# Mutating a minibinder against a DinB superfamily protein

The target is a DinB superfamily protein from Fodinibius.

Target sequence: MNTDSLPQDLRFLYERSLNQLIENLRAIPNDLLWTAPEGVTNSCGVLTQHMIGNLNHYIGHGMGDTGYRRDRSREFSTTGITKEELVQATEDLKDTLGELFREMDGEELAEEFPLELPYRETKRGTLIHLYGHLTYHLGQLNYLHRMLRAQANRAG

Starting binder sequence: SKEIMQAYMAQVKEKVDAGFTDEELENVYEAFEKELKTRGFSDKETKTMVNFLREYAEAVKKGNDYPF

Predicted structure:
Amino acid sequence: MNTDSLPQDLRFLYERSLNQLIENLRAIPNDLLWTAPEGVTNSCGVLTQHMIGNLNHYIGHGMGDTGYRRDRSREFSTTGITKEELVQATEDLKDTLGELFREMDGEELAEEFPLELPYRETKRGTLIHLYGHLTYHLGQLNYLHRMLRAQANRAG
Amino acid sequence: SKEIMQAYMAQVKEKVDAGFTDEELENVYEAFEKELKTRGFSDKETKTMVNFLREYAEAVKKGNDYPF
């Protein structure tokens, strides 16, 4: 039996960061969710769609066979999704990842990642990379909504 | 293959930050394609890796330099 704690460490980290995403989403006023001010390419809503689509695709579909069908371009163009729908999608993703990590062992982590990447990578390396990607965009989202809220408060 | 991809990503990042034009970046993509073919990558693999590098360059221009 492989006693590597990495799958459970990843389970903890992904769950914590997705909970933080939910907390940040709930703090964003509805009228600011899709706002991208000058100098900012992606709104909080877009960043959320991208994080969800990325993880549902690479982990959900790629490792869990969920049948998720990613449309990457829509992650960056769709703006009609409500905050409540984004929160629910994040909760669903959290459940999907939680189940996958709970059942995962270290032998699986050494397997080649099954989806197309720009280079060969193990499931381990891919999961670590994707956690970095999640926290990278979560940090962008956290700063953006706080700046937008502060700016809106001064104007109002 | 990870090393070569990372090397070209670093090169693209440096050139985008230095203000290189899209035409100048094409030289980087062409060099990458030639190097991949020399190393024996298939046409499909080469196309995938070059497309990724192009997408990465666009992301860097927008301040998003974490790939995928």

All structures here are computer models, and every effect on binding is predicted from them rather than measured.

## Step 1: F52L and P67I

What happens when the starting binder, our first reference, takes F52L in helix 3 and P67I in its tail? Computed binding goes down sharply. Phe52 originally rests against target Pro118, while Pro67 touches target His129 and hydrogen-bonds to it through the backbone. The variant cannot be placed reliably, so we can only infer that a ring's surface or proline's stiffness is missed.

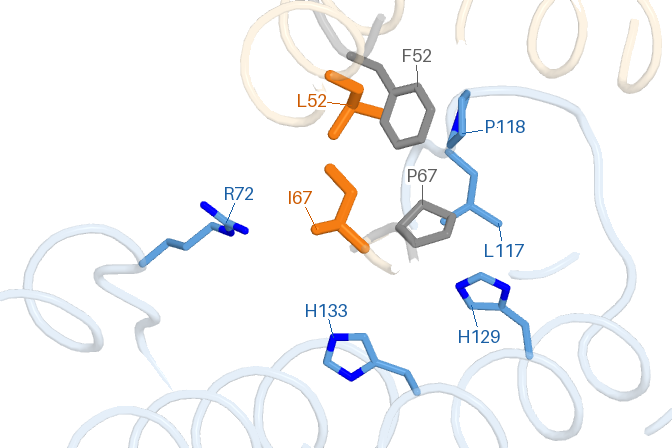
P67I and F52L near target Pro118 and His129, with old side chains gray, new ones orange and target residues blue. Each close-up shows one of several predicted models, with close polar atoms joined by dashes; the text counts only contacts that most of the models share.

## Step 2: Y66K and F68M

How do Y66K and F68M fare in the tail? They are predicted to diminish binding greatly. Tyr66 lies against target His129, Gly132, His133 and Tyr136, and Phe68 against target Tyr58, Leu117, Pro118 and His129. Flexible chains probably cover these surfaces less well than rings, though no dependable pose emerges to confirm it.

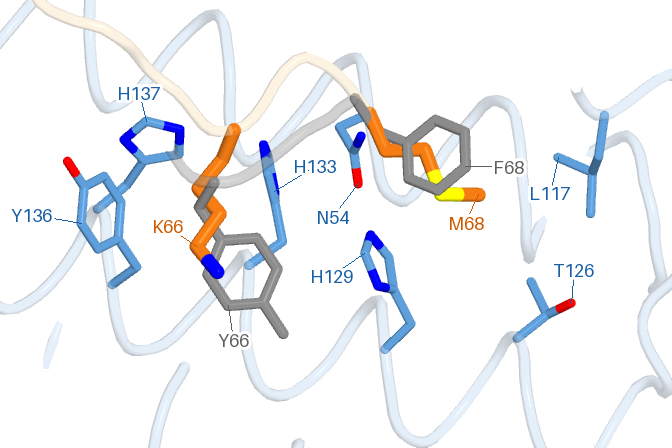
F68M and Y66K near target Leu117, His129, His133 and Tyr136.

## Step 3: S1V and Y66L

What about S1V at the binder's start, with Y66L? Computed binding falls steeply, and the pose is uncertain. Ser1 only grazes target Tyr119 and Arg120, so suspicion falls on binder position 66. Leucine is hydrophobic, but cannot reproduce tyrosine's hydrogen bond to the target's His129 backbone.

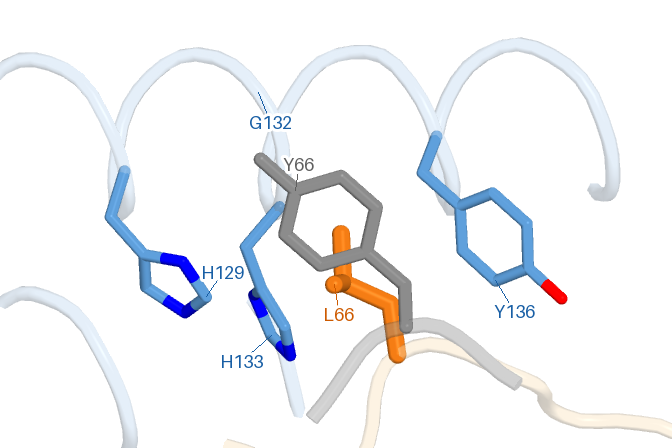
Y66L beside target His129, Gly132, His133 and Tyr136.

## Step 4: K2V and Y66T

And K2V in helix 1, paired with Y66T? The prediction is a large drop in binding. Valine cannot keep Lys2's salt bridge to target Glu121, and threonine offers a hydroxyl without tyrosine's reach. Either could matter, as the model gives no trustworthy placement.

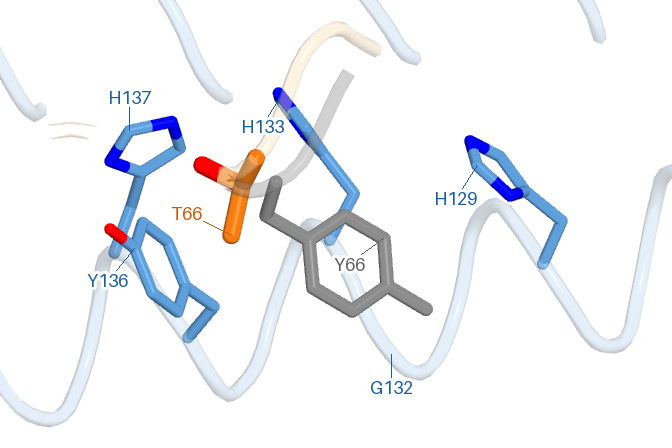
Y66T laid onto the earlier design's pose, beside target His129, His133 and Tyr136.

## Step 5: M5W and K62R

What follows from M5W in helix 1 and K62R in helix 3? Computed binding goes up greatly, and this design becomes the reference. Trp5 meets target Pro118 and Tyr119 as methionine did, but with a broad ring. Arg62 keeps the contact with target Thr41 and also reaches Phe76, a plausible partner for its flat guanidinium group. Binder Phe52 now also touches target Glu116 and Leu117, although binder Gly63 loses its hydrogen bond to target Tyr136. Fuller packing likely explains the gain, but we cannot credit either mutation alone.

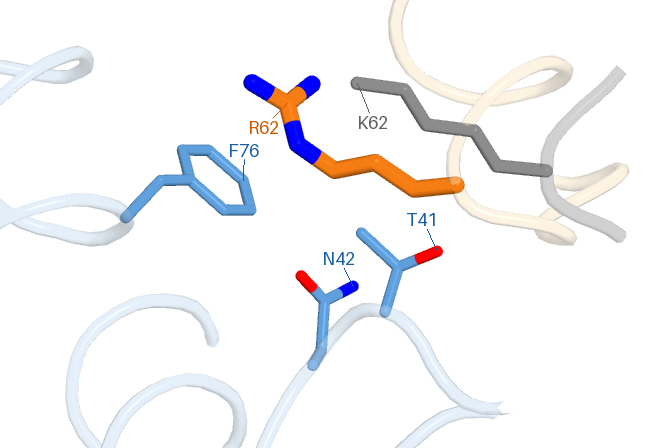
K62R beside target Thr41, Asn42 and Phe76.

## Step 6: K61R and P67F

Where do K61R in helix 3 and P67F take this reference? They are predicted to diminish binding. Binder residue 61 still just brushes target Thr41. Phe67 keeps the backbone bond to target His129 and reaches Pro118, but binder Met49 loses that same proline, and binder Thr48 loses its hydrogen bond to target Glu116. The new ring may disturb existing packing.

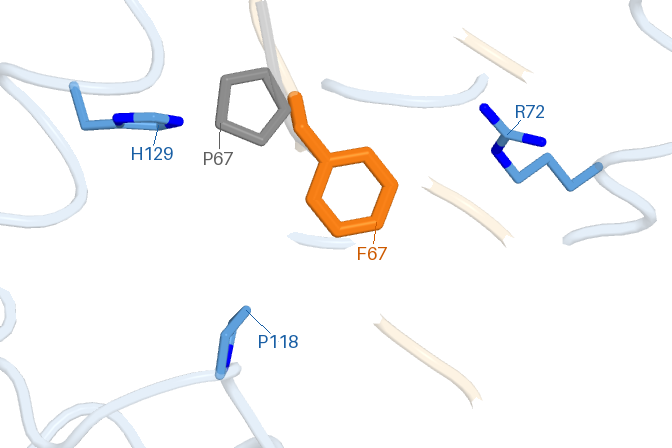
P67F among target Arg72, Pro118 and His129.

## Step 7: Y8W, T48I and N51K

What do Y8W in helix 1 and T48I and N51K in helix 3 do together? They are predicted to boost binding, and all three join the reference. Ile48 lies against target Glu116 without threonine's hydrogen bond, Lys51 comes just within reach of that glutamate, and binder residue 8 still has no lasting target contact. The contacts explain little here; better helix formation by isoleucine and lysine is one possibility.

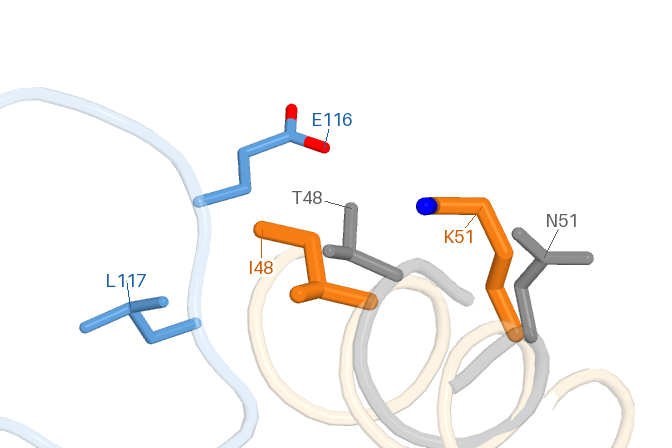
T48I and N51K beside target Glu116 and Leu117.

## Step 8: N64H and Y66T

How does the tail respond to N64H with Y66T? Computed binding plunges. Asn64 touches target His137 and hydrogen-bonds to Gln140, whereas His64 turns to target Asn42 and Phe76. Thr66 hardly reaches the target, giving up tyrosine's packing and its bonds to the target backbone at His129 and His133. The tail seems to lose its anchor.

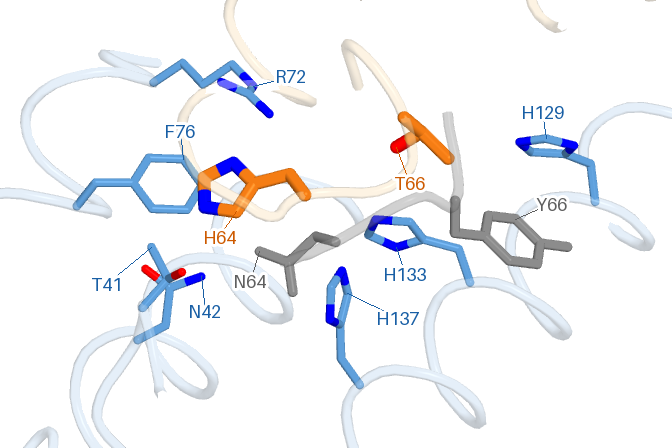
N64H and Y66T near target Asn42, Phe76, His129, His133 and His137.

## Step 9: W5K and Y66D

What if two rings become charges, through W5K and Y66D? Modelled binding is far weaker, with no reliable pose. Trp5 covers target Pro118 and Tyr119, and Tyr66 fits against target Gly132 and its neighbors. Charged groups are costly to remove from water, which probably makes them poor substitutes.

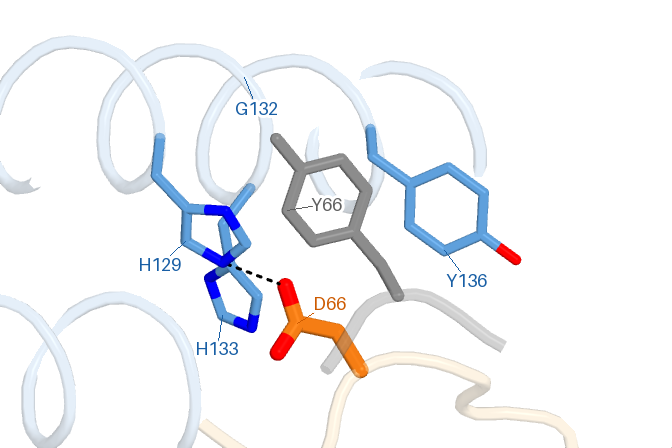
Y66D beside target His129, Gly132, His133 and Tyr136.

## Step 10: E55Q and R62F

What comes of removing two charges from helix 3 with E55Q and R62F? Computed binding holds about level, and the reference stays. Gln55 touches target Arg72 as glutamate did. Phe62 retains target Thr41 but lacks arginine's contacts with Phe76 and Asn42, including a hydrogen bond to the latter. A new salt bridge from binder Lys51 to target Glu116 may compensate.

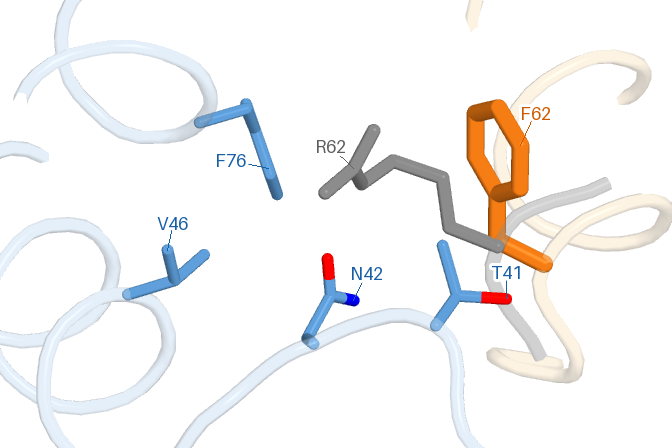
R62F beside target Thr41, Asn42, Val46 and Phe76.

## Step 11: I48R, F52K and N64V

Which way do I48R, F52K and N64V move the prediction? Computed binding goes a long way down. Arg48 and Lys52 keep their predecessors' partners and add hydrogen bonds to the target backbone, but Lys52 puts a charge against nonpolar target Leu117 and Pro118. Val64 gains packing while forfeiting the bond to target Gln140. These costs may outweigh the additions.

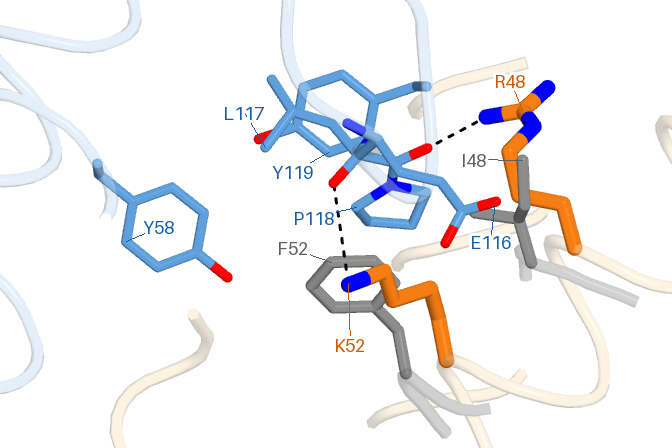
F52K and I48R along target Glu116, Leu117 and Pro118.

## Step 12: N64F, P67A and F68M

What about reworking the tail with N64F, P67A and F68M? This is predicted to diminish binding. Phe64 spreads over target Asn42, Leu47, His50, Phe76 and His137 but cannot bond to Gln140. Ala67 keeps the backbone bond to target His129, while Met68 lets go of target Pro118 and Tyr119. The added packing apparently fails to cover the losses.

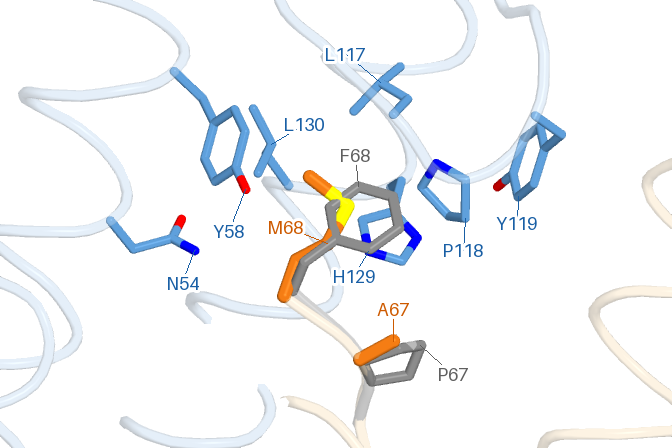
F68M and P67A near target Tyr58, Leu117, Pro118 and His129.

## Step 13: K2H, I48V and E55Q

How do K2H, I48V and E55Q play out? Computed binding drops heavily. His2 trades the salt bridge with target Glu121 for a bond to the Arg120 backbone, Val48 still meets target Glu116, and Gln55 slips away from target Arg72. The tail also loses several hydrogen bonds. Since E55Q was tolerated in step 10, the other mutations look more suspect, though neither is isolated.

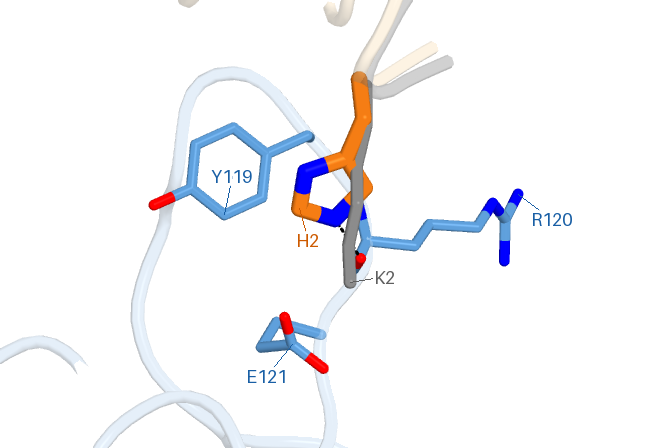
K2H beside target Tyr119, Arg120 and Glu121.

## Step 14: K2M, E55P and Y66F

What should we expect from K2M, E55P and Y66F? They are predicted to diminish binding severely. Phe66 preserves the ring's packing but, lacking a hydroxyl, loses the bonds to target His129 and His133. Can we blame the hydroxyl? Not cleanly: Met2 loses the salt bridge to target Glu121, and Pro55 may distort binder helix 3.

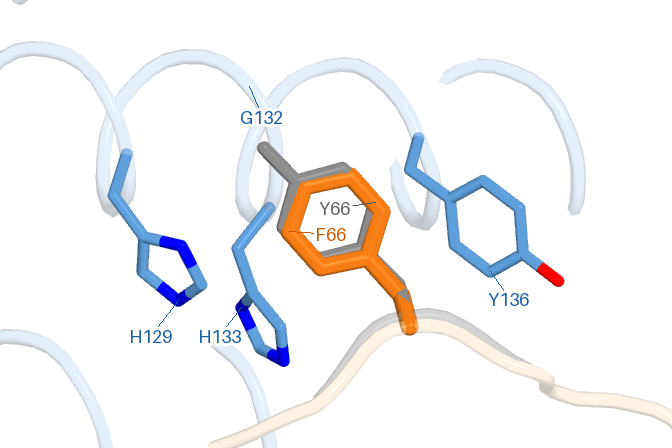
Y66F beside target His129, Gly132, His133 and Tyr136.

## Step 15: E55N, Y66P and F68Y

What if the tail's tyrosine changes place, through Y66P and F68Y, alongside E55N? Computed binding goes down steeply. Pro66 retains only target Tyr136, and Asn55 scarcely meets target Arg72. Tyr68 loses target Tyr58, Leu117, Pro118 and Tyr119, perhaps because its hydroxyl suits that patch poorly or because the new proline reshapes the tail.

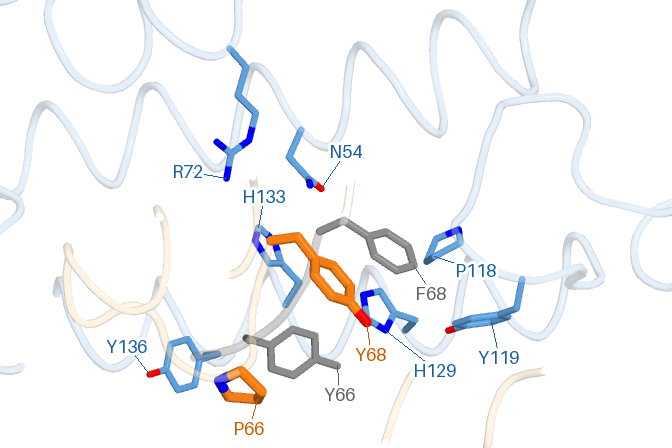
F68Y and Y66P near target Asn54, Pro118, His129 and Tyr136.

## Step 16: Y66N and F68N

How do two amides, Y66N and F68N, compare with the rings? A large loss of binding is predicted. Asn66 touches target His133 and Tyr136 without tyrosine's hydrogen bonds, and Asn68 keeps only its backbone bond to target Asn54. Asparagine seems too small and polar for these sites.

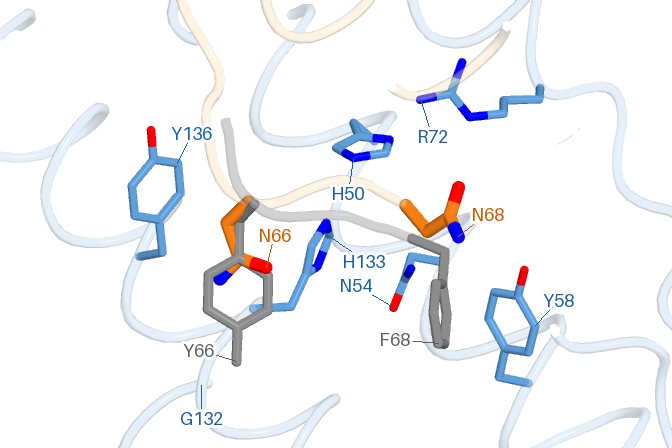
F68N and Y66N near target Asn54, Tyr58, His133 and Tyr136.

## Step 17: S1L and E55D

What do we get from S1L and E55D? Computed binding falls far below the reference. Leu1 makes firmer contact with target Tyr119, and Asp55 still meets target Arg72, so the contacts do not account for it. Aspartate's weaker taste for helices might contribute.

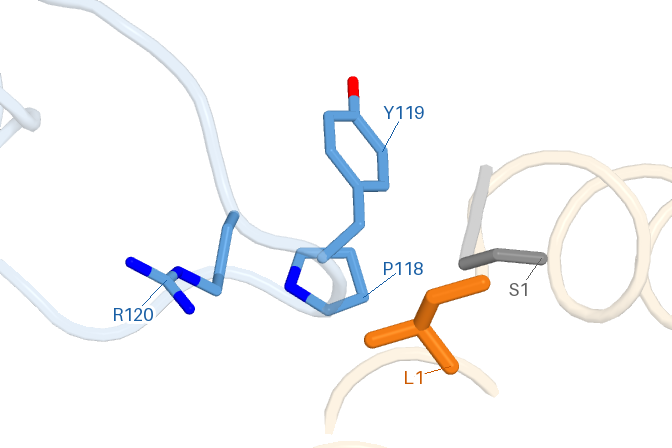
S1L beside target Pro118, Tyr119 and Arg120.

## Step 18: I48M, A59K and P67L

And I48M and A59K in helix 3, with P67L? Together they are predicted to diminish binding greatly. Met48 and Leu67 both gain contact with target Pro118, but Leu67 loses the backbone bond to target His129. Lys59 brings a positive charge close to target Arg72, where alanine was unobtrusive. Repulsion and a shifted tail are plausible causes.

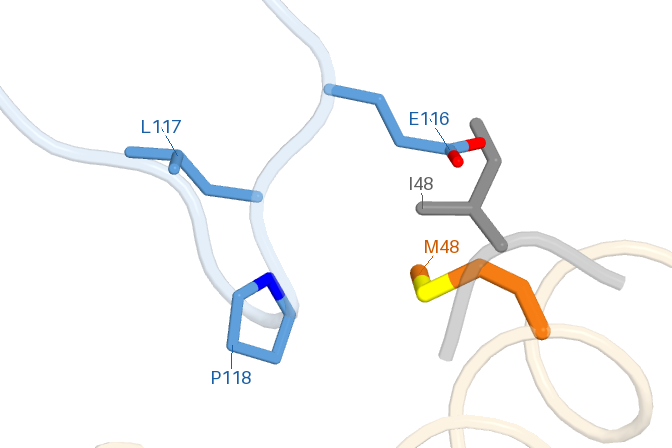
I48M beside target Glu116, Leu117 and Pro118.

## Step 19: R62E, D65G and Y66D

What results from R62E, D65G and Y66D? Computed binding goes down sharply. Glu62 forms a salt bridge with target Arg72, but Gly65 gives up aspartate's hydrogen bonds to target Tyr136, and Asp66 makes only glancing contact. One favorable charge pair apparently cannot replace a well-seated tail.

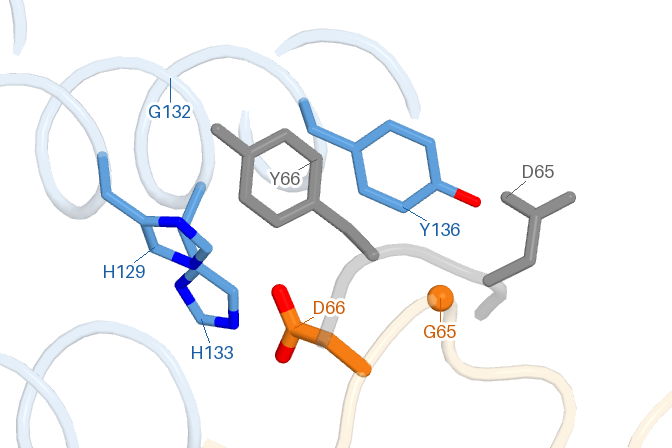
Y66D and D65G beside target His129, Gly132, His133 and Tyr136.

## What does this target want from a binder?

The best design is the reference from step 7, carrying M5W, Y8W, T48I, N51K and K62R. Its predicted binding is far above the start's, and its interface is modelled with confidence.

Final sequence: SKEIWQAWMAQVKEKVDAGFTDEELENVYEAFEKELKTRGFSDKETKIMVKFLREYAEAVKRGNDYPF

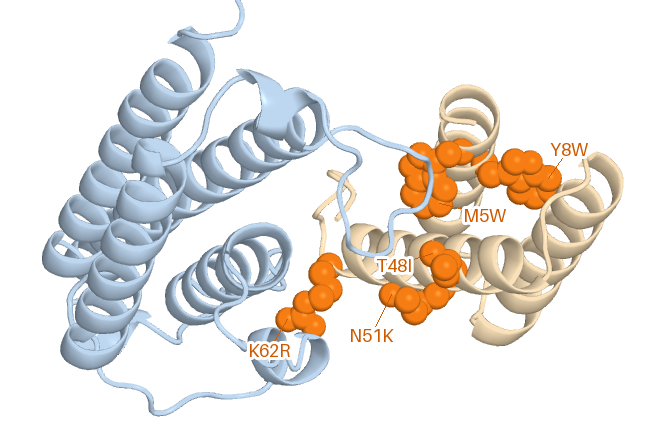
The final complex, with the target pale blue, the binder pale orange and side chains that differ from the start as orange spheres.

The predictions favor an aromatic tail on the binder. Tyr66 supplies a ring for target His129, Gly132, His133 and Tyr136, and a hydroxyl for the backbone there. Every design replacing it fares far worse, though always with other mutations present. Phe68 supplies a nonpolar ring for target Tyr58 and the Leu117 to Tyr119 stretch. Around them, the models prefer a rigid Pro67, with polar Asn64 and Asp65 bonding to target Gln140 and Tyr136, respectively.

On the helices, the predictions favor hydrophobic Trp5, Ile48, Met49 and Phe52 against the target's Glu116 to Tyr119 loop, with positive Lys2 beside target Glu121. Binder Glu55 faces target Arg72, and binder Arg62 meets target Thr41, Asn42 and Phe76, although glutamine and phenylalanine together serve about as well.

The results suggest avoiding small or charged replacements for the interface rings, a positive charge at binder position 59, and poor helix formers at binder position 55. Extra contacts alone are no guide, since many variants gain some while their predicted binding goes down.